The target is a putative molybdenum cofactor guanylyltransferase from Marinococcus.

Target sequence: MADGIILTGGMSERFGSPKAFAVWKESYFYERAVQALQSEVKTIWIISHPSFAGRIEAGEQVKVREDLPPHQEKGPLAGLFTGLSYTEEEWVFMLPVDMPLITKAEIRFLASYISPETEAVIPEAAGRIAPACGWFHADLLSKAEAQLESGDYRMKKVFSGKEKVIDVNQMYWRPEAFENINTAWQLEELNRKVK

Starting nanobody, numbered sequentially along the chain: QVQLQESGGGLVQAGGSLRLSCAASGSIILFRAMGWYRQAPGKQRELVAVIKKQSTEYADSVKGRFTISRDNAKNTVYLQMDSLRPEDTAVYYCNAKRGFSPSNNYWGQGTQVTVSS

Co-folded model of the target and the binder:
């Protein structure tokens, strides 16, 4: 079994509102992340900004947490640290809310690359690595903590030397599932294609 | 390197109580499990209690009598031992598991608990 981590991000000025509550196909981005994970994991840990944590629906499978002190608001690495601090599972799938096209199919595809020598399985799409999206081993907890303490917040460093990077444009039939939706225009385009 | 220091053992009459402490040299939030094992003379070391991030587990022989707990601020795990019986007599060892590899398994030196009838 595995757990899930959903990264809500903060207050995004590019959207004019929190990305977690952007809407596609009549669902919030965070709800789509829950839908992608809910059949694949035991517990889903939503790492939320404190300003809107109370708006996120929790339940039996879905727990809402904020970044653990003293690492508040230190980016995806702080979110990974926080989620790994709560999980009892060996592996977690971490999913930022701004990748709303990810489904259980993409989660399972990336899972097929997990091996004993890897601590991260990370997608690369359109020549760019998405270091906050993918499978992460729980043994990264100590590395994440040490790196945060040193003031280095780079996601790529925490798994350096133990990652498997998957070029989804070459290796997967639906590479567009790994798109980030970061602007109102991108969201409008996404909604226009709903048919 | 993780160091574990047990304390609180001793001699107690049957029906009595003891509280064991295990102080860790580092942050216990980084461990996936901490717990207590015991070994009586001539017997194999056996699990007593383990505390994980979201759960606890107990050996059947101690359920309802022993309680494991932790204090993250003090990096300490406790074993409250109530209604002690002579068969609880053993050396009690603190254990910590930092990761999933066997090499991430740390032990204390042990503390003697003796329960007289």
């Amino acid at each position: 079994m595995a757990d899930g981590i959903i990264l809500t991000g903060g207050m995004s000025e590019r959207f004019g509102s929190p990305k977690a509550f952007a809407v596609w196909k009549e669902s919030y981005f965070y709800e789509r992340a829950v839908q992608a994970l809910q059949s694949e994991v035991k517990t889903i840990w939503i790492i939320s900004h404190p300003s809107f944590a109370g708006r996120i629906e929790a339940g039996e499978q879905v727990k809402v947490r904020e970044d653990l002190p003293p690492h508040q608001e230190k980016g995806p690495l702080a979110g990974l640290f926080t989620g790994l601090s709560y999980t009892e599972e060996e592996w977690v799938f971490m999913l930022p809310v701004d990748m709303p096209l990810i489904t259980k199919a993409e989660i399972r595809f990336l899972a097929s690359y997990i091996s004993p020598e890897t601590e991260a399985v990370i997608p690369e799409a359109a020549g760019r690595i998405a270091p906050a999206c993918g499978w992460f081993h729980a043994d990264l907890l100590s590395k994440a903590e040490a790196q945060l303490e040193s003031g280095d917040y780079r996601m790529k460093k925490v798994f350096s030397g133990k990652e498997k990077v998957i070029d989804v444009n070459q290796m997967y039939w639906r590479p567009e599932a790994f798109e980030n939706i970061n602007t109102a225009w991108q969201l409008e385009e996404l909604n226009r294609k709903v048919k | 390197q993780v160091q574990l220091q047990e304390s609180g053992g001793g001699l107690v009459q049957a029906g009595g109580s003891l509280r064991l402490s295990c102080a860790a040299s580092g942050s216990i939030i980084l461990f996936r499990a901490m717990g207590w094992y015991r070994q009586a003379p001539g017997k194999q070391r056996e699990l007593v209690a383990v505390i994980k991030k979201q759960s606890t587990e107990y050996a059947d022989s101690v359920k309802g009598r022993f309680t494991i707990s932790r204090d993250n601020a003090k990096n300490t795990v406790y074993l409250q031992m109530d209604s002690l019986r002579p068969e609880d007599t053993a050396v009690y060892y603190c254990n910590a598991k930092r990761g999933f590899s066997p090499s991430n398994n740390y032990w204390g030196q042990g503390t003697q608990v003796t329960v007289s009838s």

All structures and binding changes here are computed from predicted interfaces, not measured.

## Variant 1: positions 52 and 100

The binder substitutions are K to Y at position 52 and F to A at position 100. K52, in CDR2, rests against target E88. F100, in CDR3, lies against target E89, E90, H137 and A138, and its backbone hydrogen-bonds to D139.

I read the prediction as a large loss for binding. No reliable pose emerges, possibly because alanine leaves the ring's space empty, though either change could be responsible. The starting design remains the parent, the best design so far.

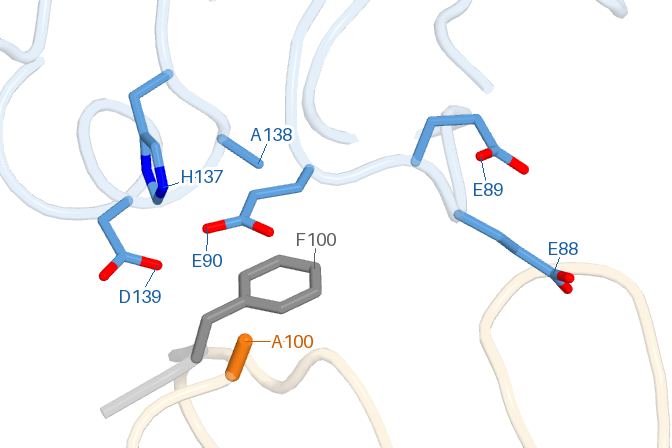
F to A at position 100, overlaid on the parent's pose, with the old side chain gray, the new one orange, and target residues including E90 and H137 blue. Throughout, dashed lines are the polar contacts of just the one model drawn; some don't hold up in repeat predictions, and the text doesn't count them.

## Variant 2: positions 30 and 100

L to E at position 30 joins F to N at position 100. L30, in CDR1, contacts the target's helical L141 and E145.

Against the parent, predicted binding is far weaker, with no dependable pose. Both nonpolar side chains are gone, and glutamate may repel target E145. The parent stays.

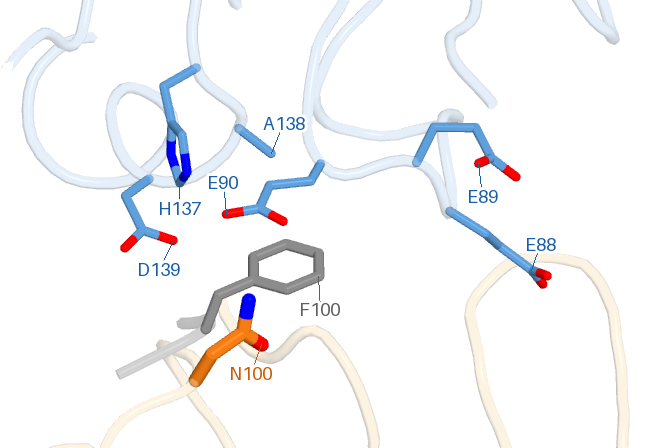
F to N at position 100, overlaid on the parent's pose near target E90, H137 and A138.

## Variant 3: positions 53 and 54

CDR2 takes K to R at position 53 and Q to G at position 54. K53 contacts target S85 and Y86, hydrogen-bonding to the S85 backbone. Q54 touches target W45 and E88 and hydrogen-bonds to E88 and the Y86 backbone.

Scored against the target, this variant shows a large loss in predicted affinity and is dropped. Its placement is uncertain. Glycine may cost contacts and loosen the loop, but it is not tested alone.

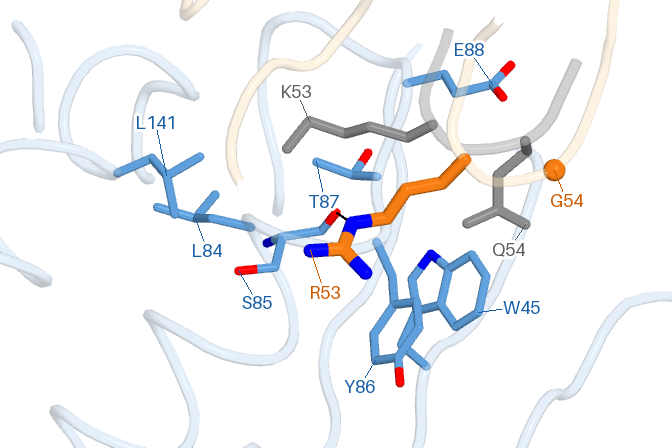
K to R at position 53 and Q to G at position 54, beside target W45, Y86 and E88.

## Variant 4: positions 29 and 99

I to F at position 29 accompanies G to A at position 99. I29 (CDR1) only grazes target L141, as G99 (CDR3) does D139.

Should these substitutions be made, recognition is expected to deteriorate sharply, so neither is kept. No clear pose results. Added bulk may disturb the loops, but such faint contacts do not explain the loss.

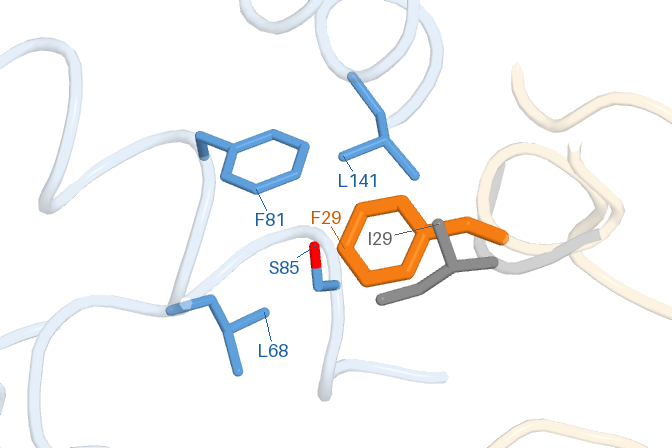
I to F at position 29, overlaid on the parent's pose near target F81, S85 and L141.

## Variant 5: positions 29, 53 and 100

All three loops change: I to H at position 29, K to S at position 53 and F to H at position 100. The old residues sit by target L141, Y86 and H137, respectively.

Bearing these substitutions, the binder is predicted to bind much less strongly, and the parent stands. Without a trustworthy pose, the three effects cannot be separated.

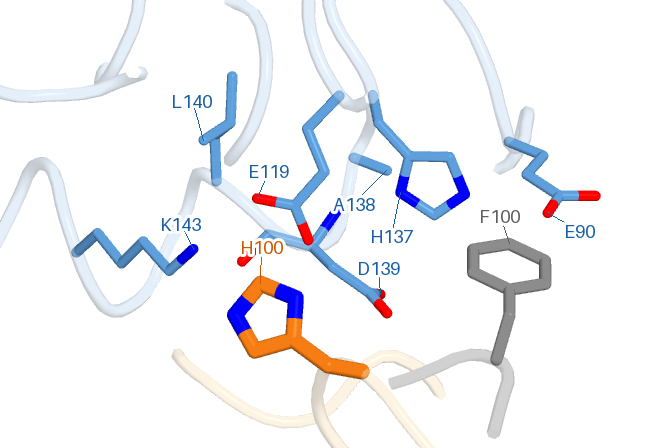
F to H at position 100, overlaid on the parent's pose near target E90, H137 and D139.

## Variant 6: positions 53, 55 and 100

This variant combines K to H at position 53, S to N at position 55 and F to T at position 100. Alongside the K53 and F100 contacts, binder S55 hydrogen-bonds to target E88 through both backbone and hydroxyl.

As modelled, this is a heavy loss for binding, and the variant is discarded. It finds no convincing pose, perhaps because three contact points change at once.

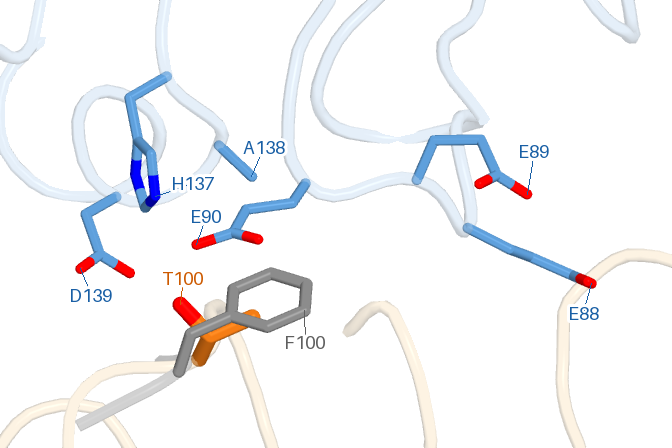
F to T at position 100, beside target E90, H137 and A138.

## Variant 7: position 55

S to R at position 55 replaces only the CDR2 serine bonded to target E88.

Compared with the parent, which is retained, computed binding is far weaker. Arginine might seem a natural partner for glutamate, yet no reliable pose appears. The site probably needs a small hydrogen-bonding group more than an opposite charge.

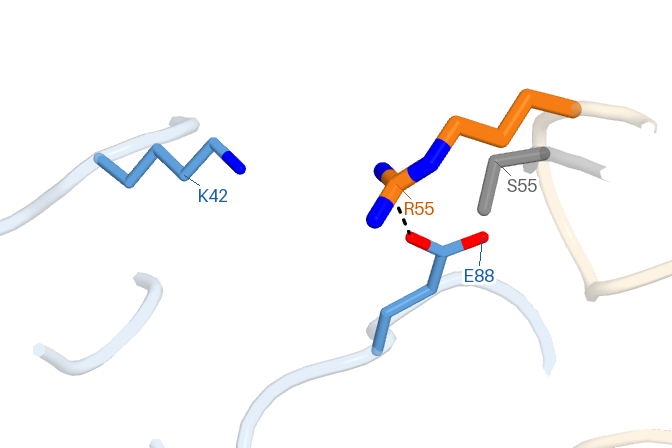
S to R at position 55, beside target K42 and E88.

## Variant 8: position 53

K to N at position 53 alters the residue lying along target S85 and Y86.

This variant shows a steep fall in predicted affinity and is set aside. Its pose is unresolved, but asparagine is plausibly too short to cover those residues and reach the target backbone.

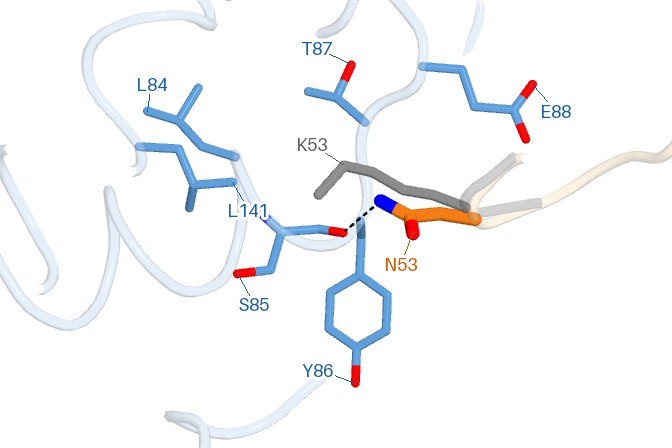
K to N at position 53, beside target L84, S85 and Y86.

## Variant 9: positions 53 and 98

K to H at position 53, beside target S85 and Y86, comes with R to G at position 98, where CDR3 brushes target S142.

With both made, recognition is expected to worsen greatly, and the parent holds. No firm pose emerges. Histidine may lack lysine's reach, and glycine may slacken CDR3.

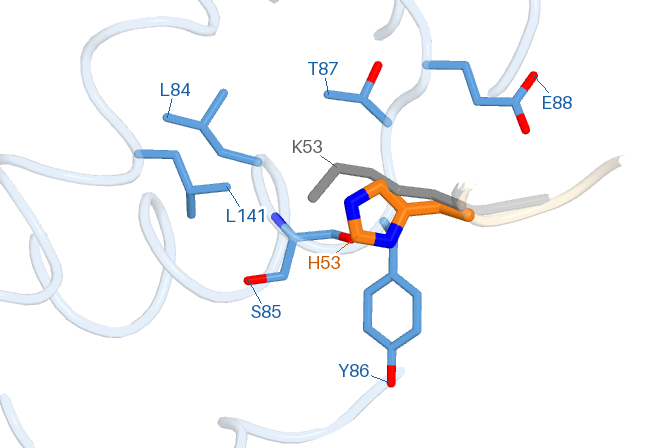
K to H at position 53, overlaid on the parent's pose near target S85 and Y86.

## Variant 10: positions 100 and 101

F to I at position 100 replaces the ring against target H137, while S to G at position 101 replaces a serine skimming target D139.

Carrying this pair, the binder is predicted to hold the target far less strongly, so neither goes forward. The pose is uncertain; branched isoleucine may be a poor substitute for a flat ring.

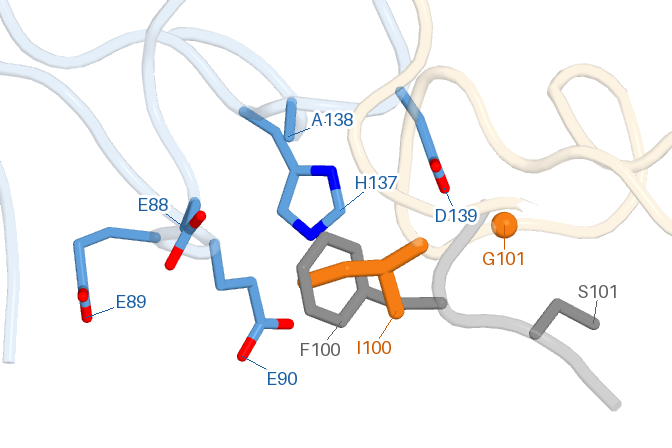
F to I at position 100 and S to G at position 101, beside target H137, A138 and D139.

## Variant 11: positions 32 and 98

R to H at position 32 pairs with R to S at position 98. R32, in CDR1, has no persistent target contact, and R98 only brushes target S142.

I read this prediction as a gain for binding, and the variant becomes the parent. H32 settles against target A138, while S98 makes no lasting contact. The new packing or the removal of bulky arginines may help, but neither substitution is isolated.

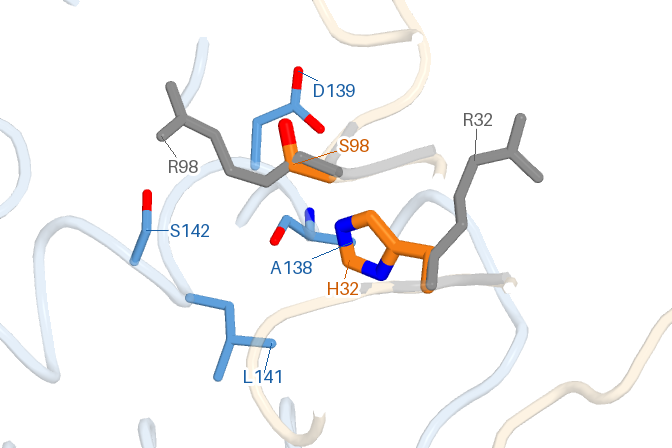
R to H at position 32 and R to S at position 98, beside target A138 and S142.

## Variant 12: position 101

S to R at position 101 changes the CDR3 serine that lightly touches target D139.

Against the parent, predicted binding is stronger, and the substitution is kept. R101 forms a salt bridge with target E90 and hydrogen-bonds to H137 and the backbones of S115, P116 and T118. It also rests on P116 and H137, and its own backbone bonds to D139.

Elsewhere, binder L30 gains contact with target S142, K53 loses its bond to target S85, and F100 leaves target E89. The likely benefit is arginine's reach, which brings several hydrogen-bond donors to a previously unused target loop.

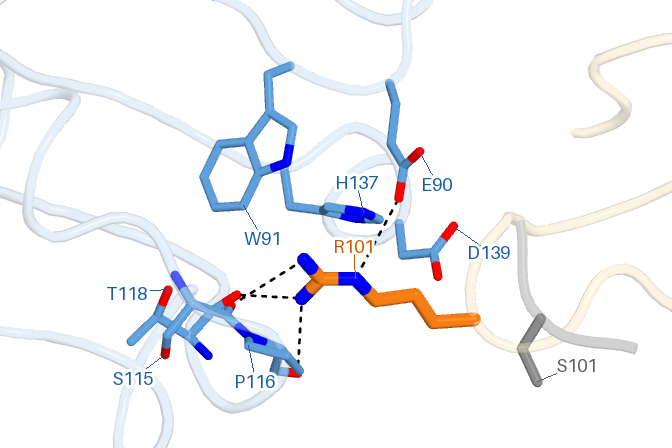
S to R at position 101, beside target E90, S115, P116 and T118.

## Variant 13: positions 29, 30 and 101

The substitutions are I to V at position 29, L to H at position 30 and R to K at position 101. I29 now contacts target S85, L30 lies on the L141–E145 helix, and R101 holds the loop around P116.

The variant shows a large loss in computed affinity, leaving the parent unchanged. It has no reliable pose. Lysine keeps the charge but probably cannot reproduce arginine's bonding network; the CDR1 changes may also contribute.

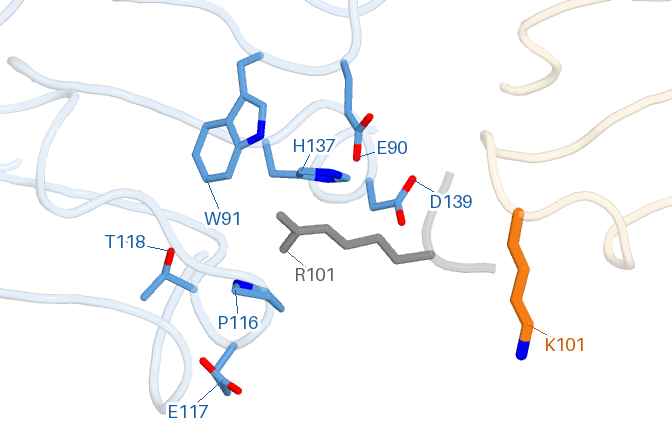
R to K at position 101, overlaid on the parent's pose near target E90, P116 and T118.

## Variant 14: positions 30, 52 and 100

Here L to I at position 30 joins K to R at position 52 and F to H at position 100. The old residues contact, respectively, the target's L141–E145 helix, E88, and the patch of E90, H137 and A138.

Should all three be made, recognition is predicted to deteriorate, so the parent stays. I30 retains only target S142, R52 scarcely reaches E88, and H100 loses A138. New hydrogen bonds, from H100 to target D139 and binder S27 to target E145, apparently do not repay the lost packing.

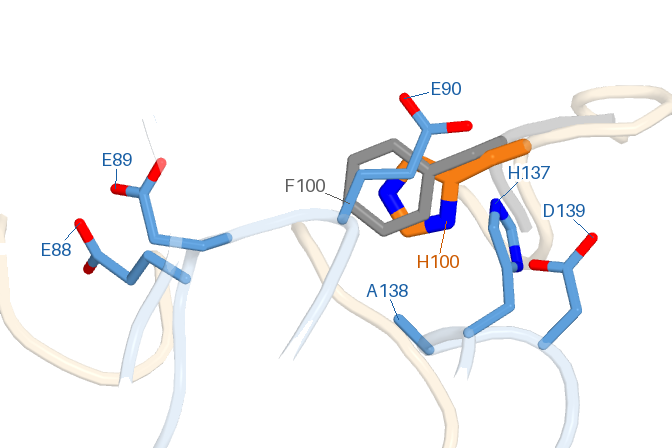
F to H at position 100, beside target E90, H137, A138 and D139.

## Variant 15: positions 32, 53 and 104

H to R at position 32 comes with K to R at position 53 and N to K at position 104. In this parent, neither H32 nor N104 (CDR3) steadily contacts the target. K53 lies on target S85 and Y86 and hydrogen-bonds to E88 and the L84 backbone.

Bearing these substitutions, the binder is predicted to bind more strongly, and all are kept. R53 preserves the packing and bonds instead to the target S85 backbone. R32 and K104 make no stable contact, and R101 loses its salt bridge. Added positive charge may suit this acidic surface, but the contacts do not clearly explain the gain. Arginine's acceptance at position 53 suggests that glycine was the problem in variant 3.

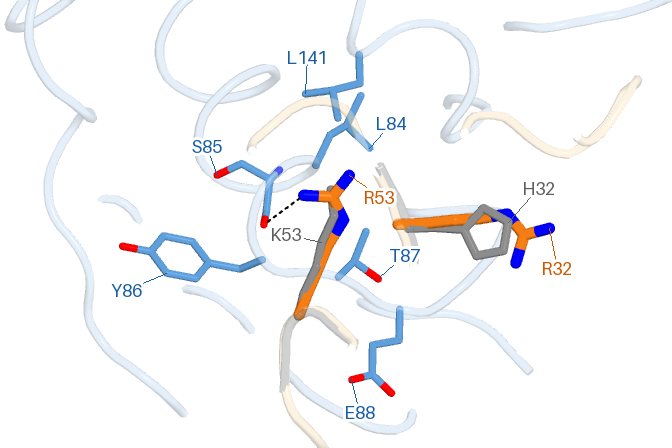
K to R at position 53 and H to R at position 32, with target S85, Y86 and L141.

## What the target favors

Variant 15 is the best design, with far stronger predicted binding than the start. It carries R53, S98, R101 and K104, with position 32 back to arginine.

Final sequence: QVQLQESGGGLVQAGGSLRLSCAASGSIILFRAMGWYRQAPGKQRELVAVIKRQSTEYADSVKGRFTISRDNAKNTVYLQMDSLRPEDTAVYYCNAKSGFRPSKNYWGQGTQVTVSS

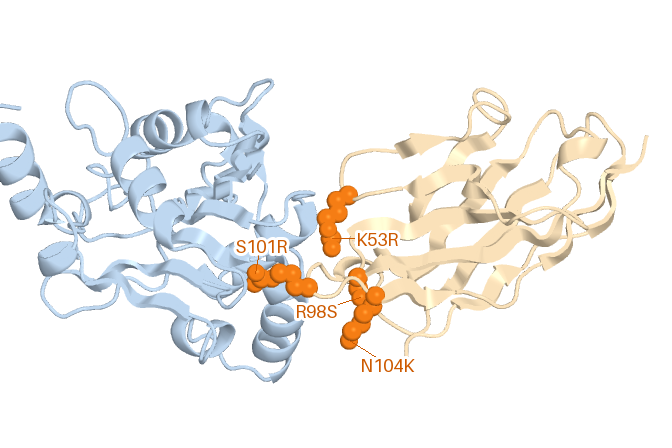
The final complex, with the target pale blue, the binder pale orange and side chains differing from the start as orange spheres.

In the binder's CDR3, the predictions favor arginine at position 101, the only gain traced to a single substitution, donating hydrogen bonds to the target backbone around P116. They also favor phenylalanine at position 100 against target H137 and A138, and leucine at CDR1 position 30 on the L141–E145 helix, although neither is varied alone.

In CDR2, they favor a long, positive side chain at position 53 over target S85 and Y86, with K52, Q54 and a small S55 gathered around target E88. They argue against shortening position 53, placing a bulky residue at position 55, or trading nonpolar packing for polar groups. Positive charge appears useful on this acidic target only where the side chain also fits.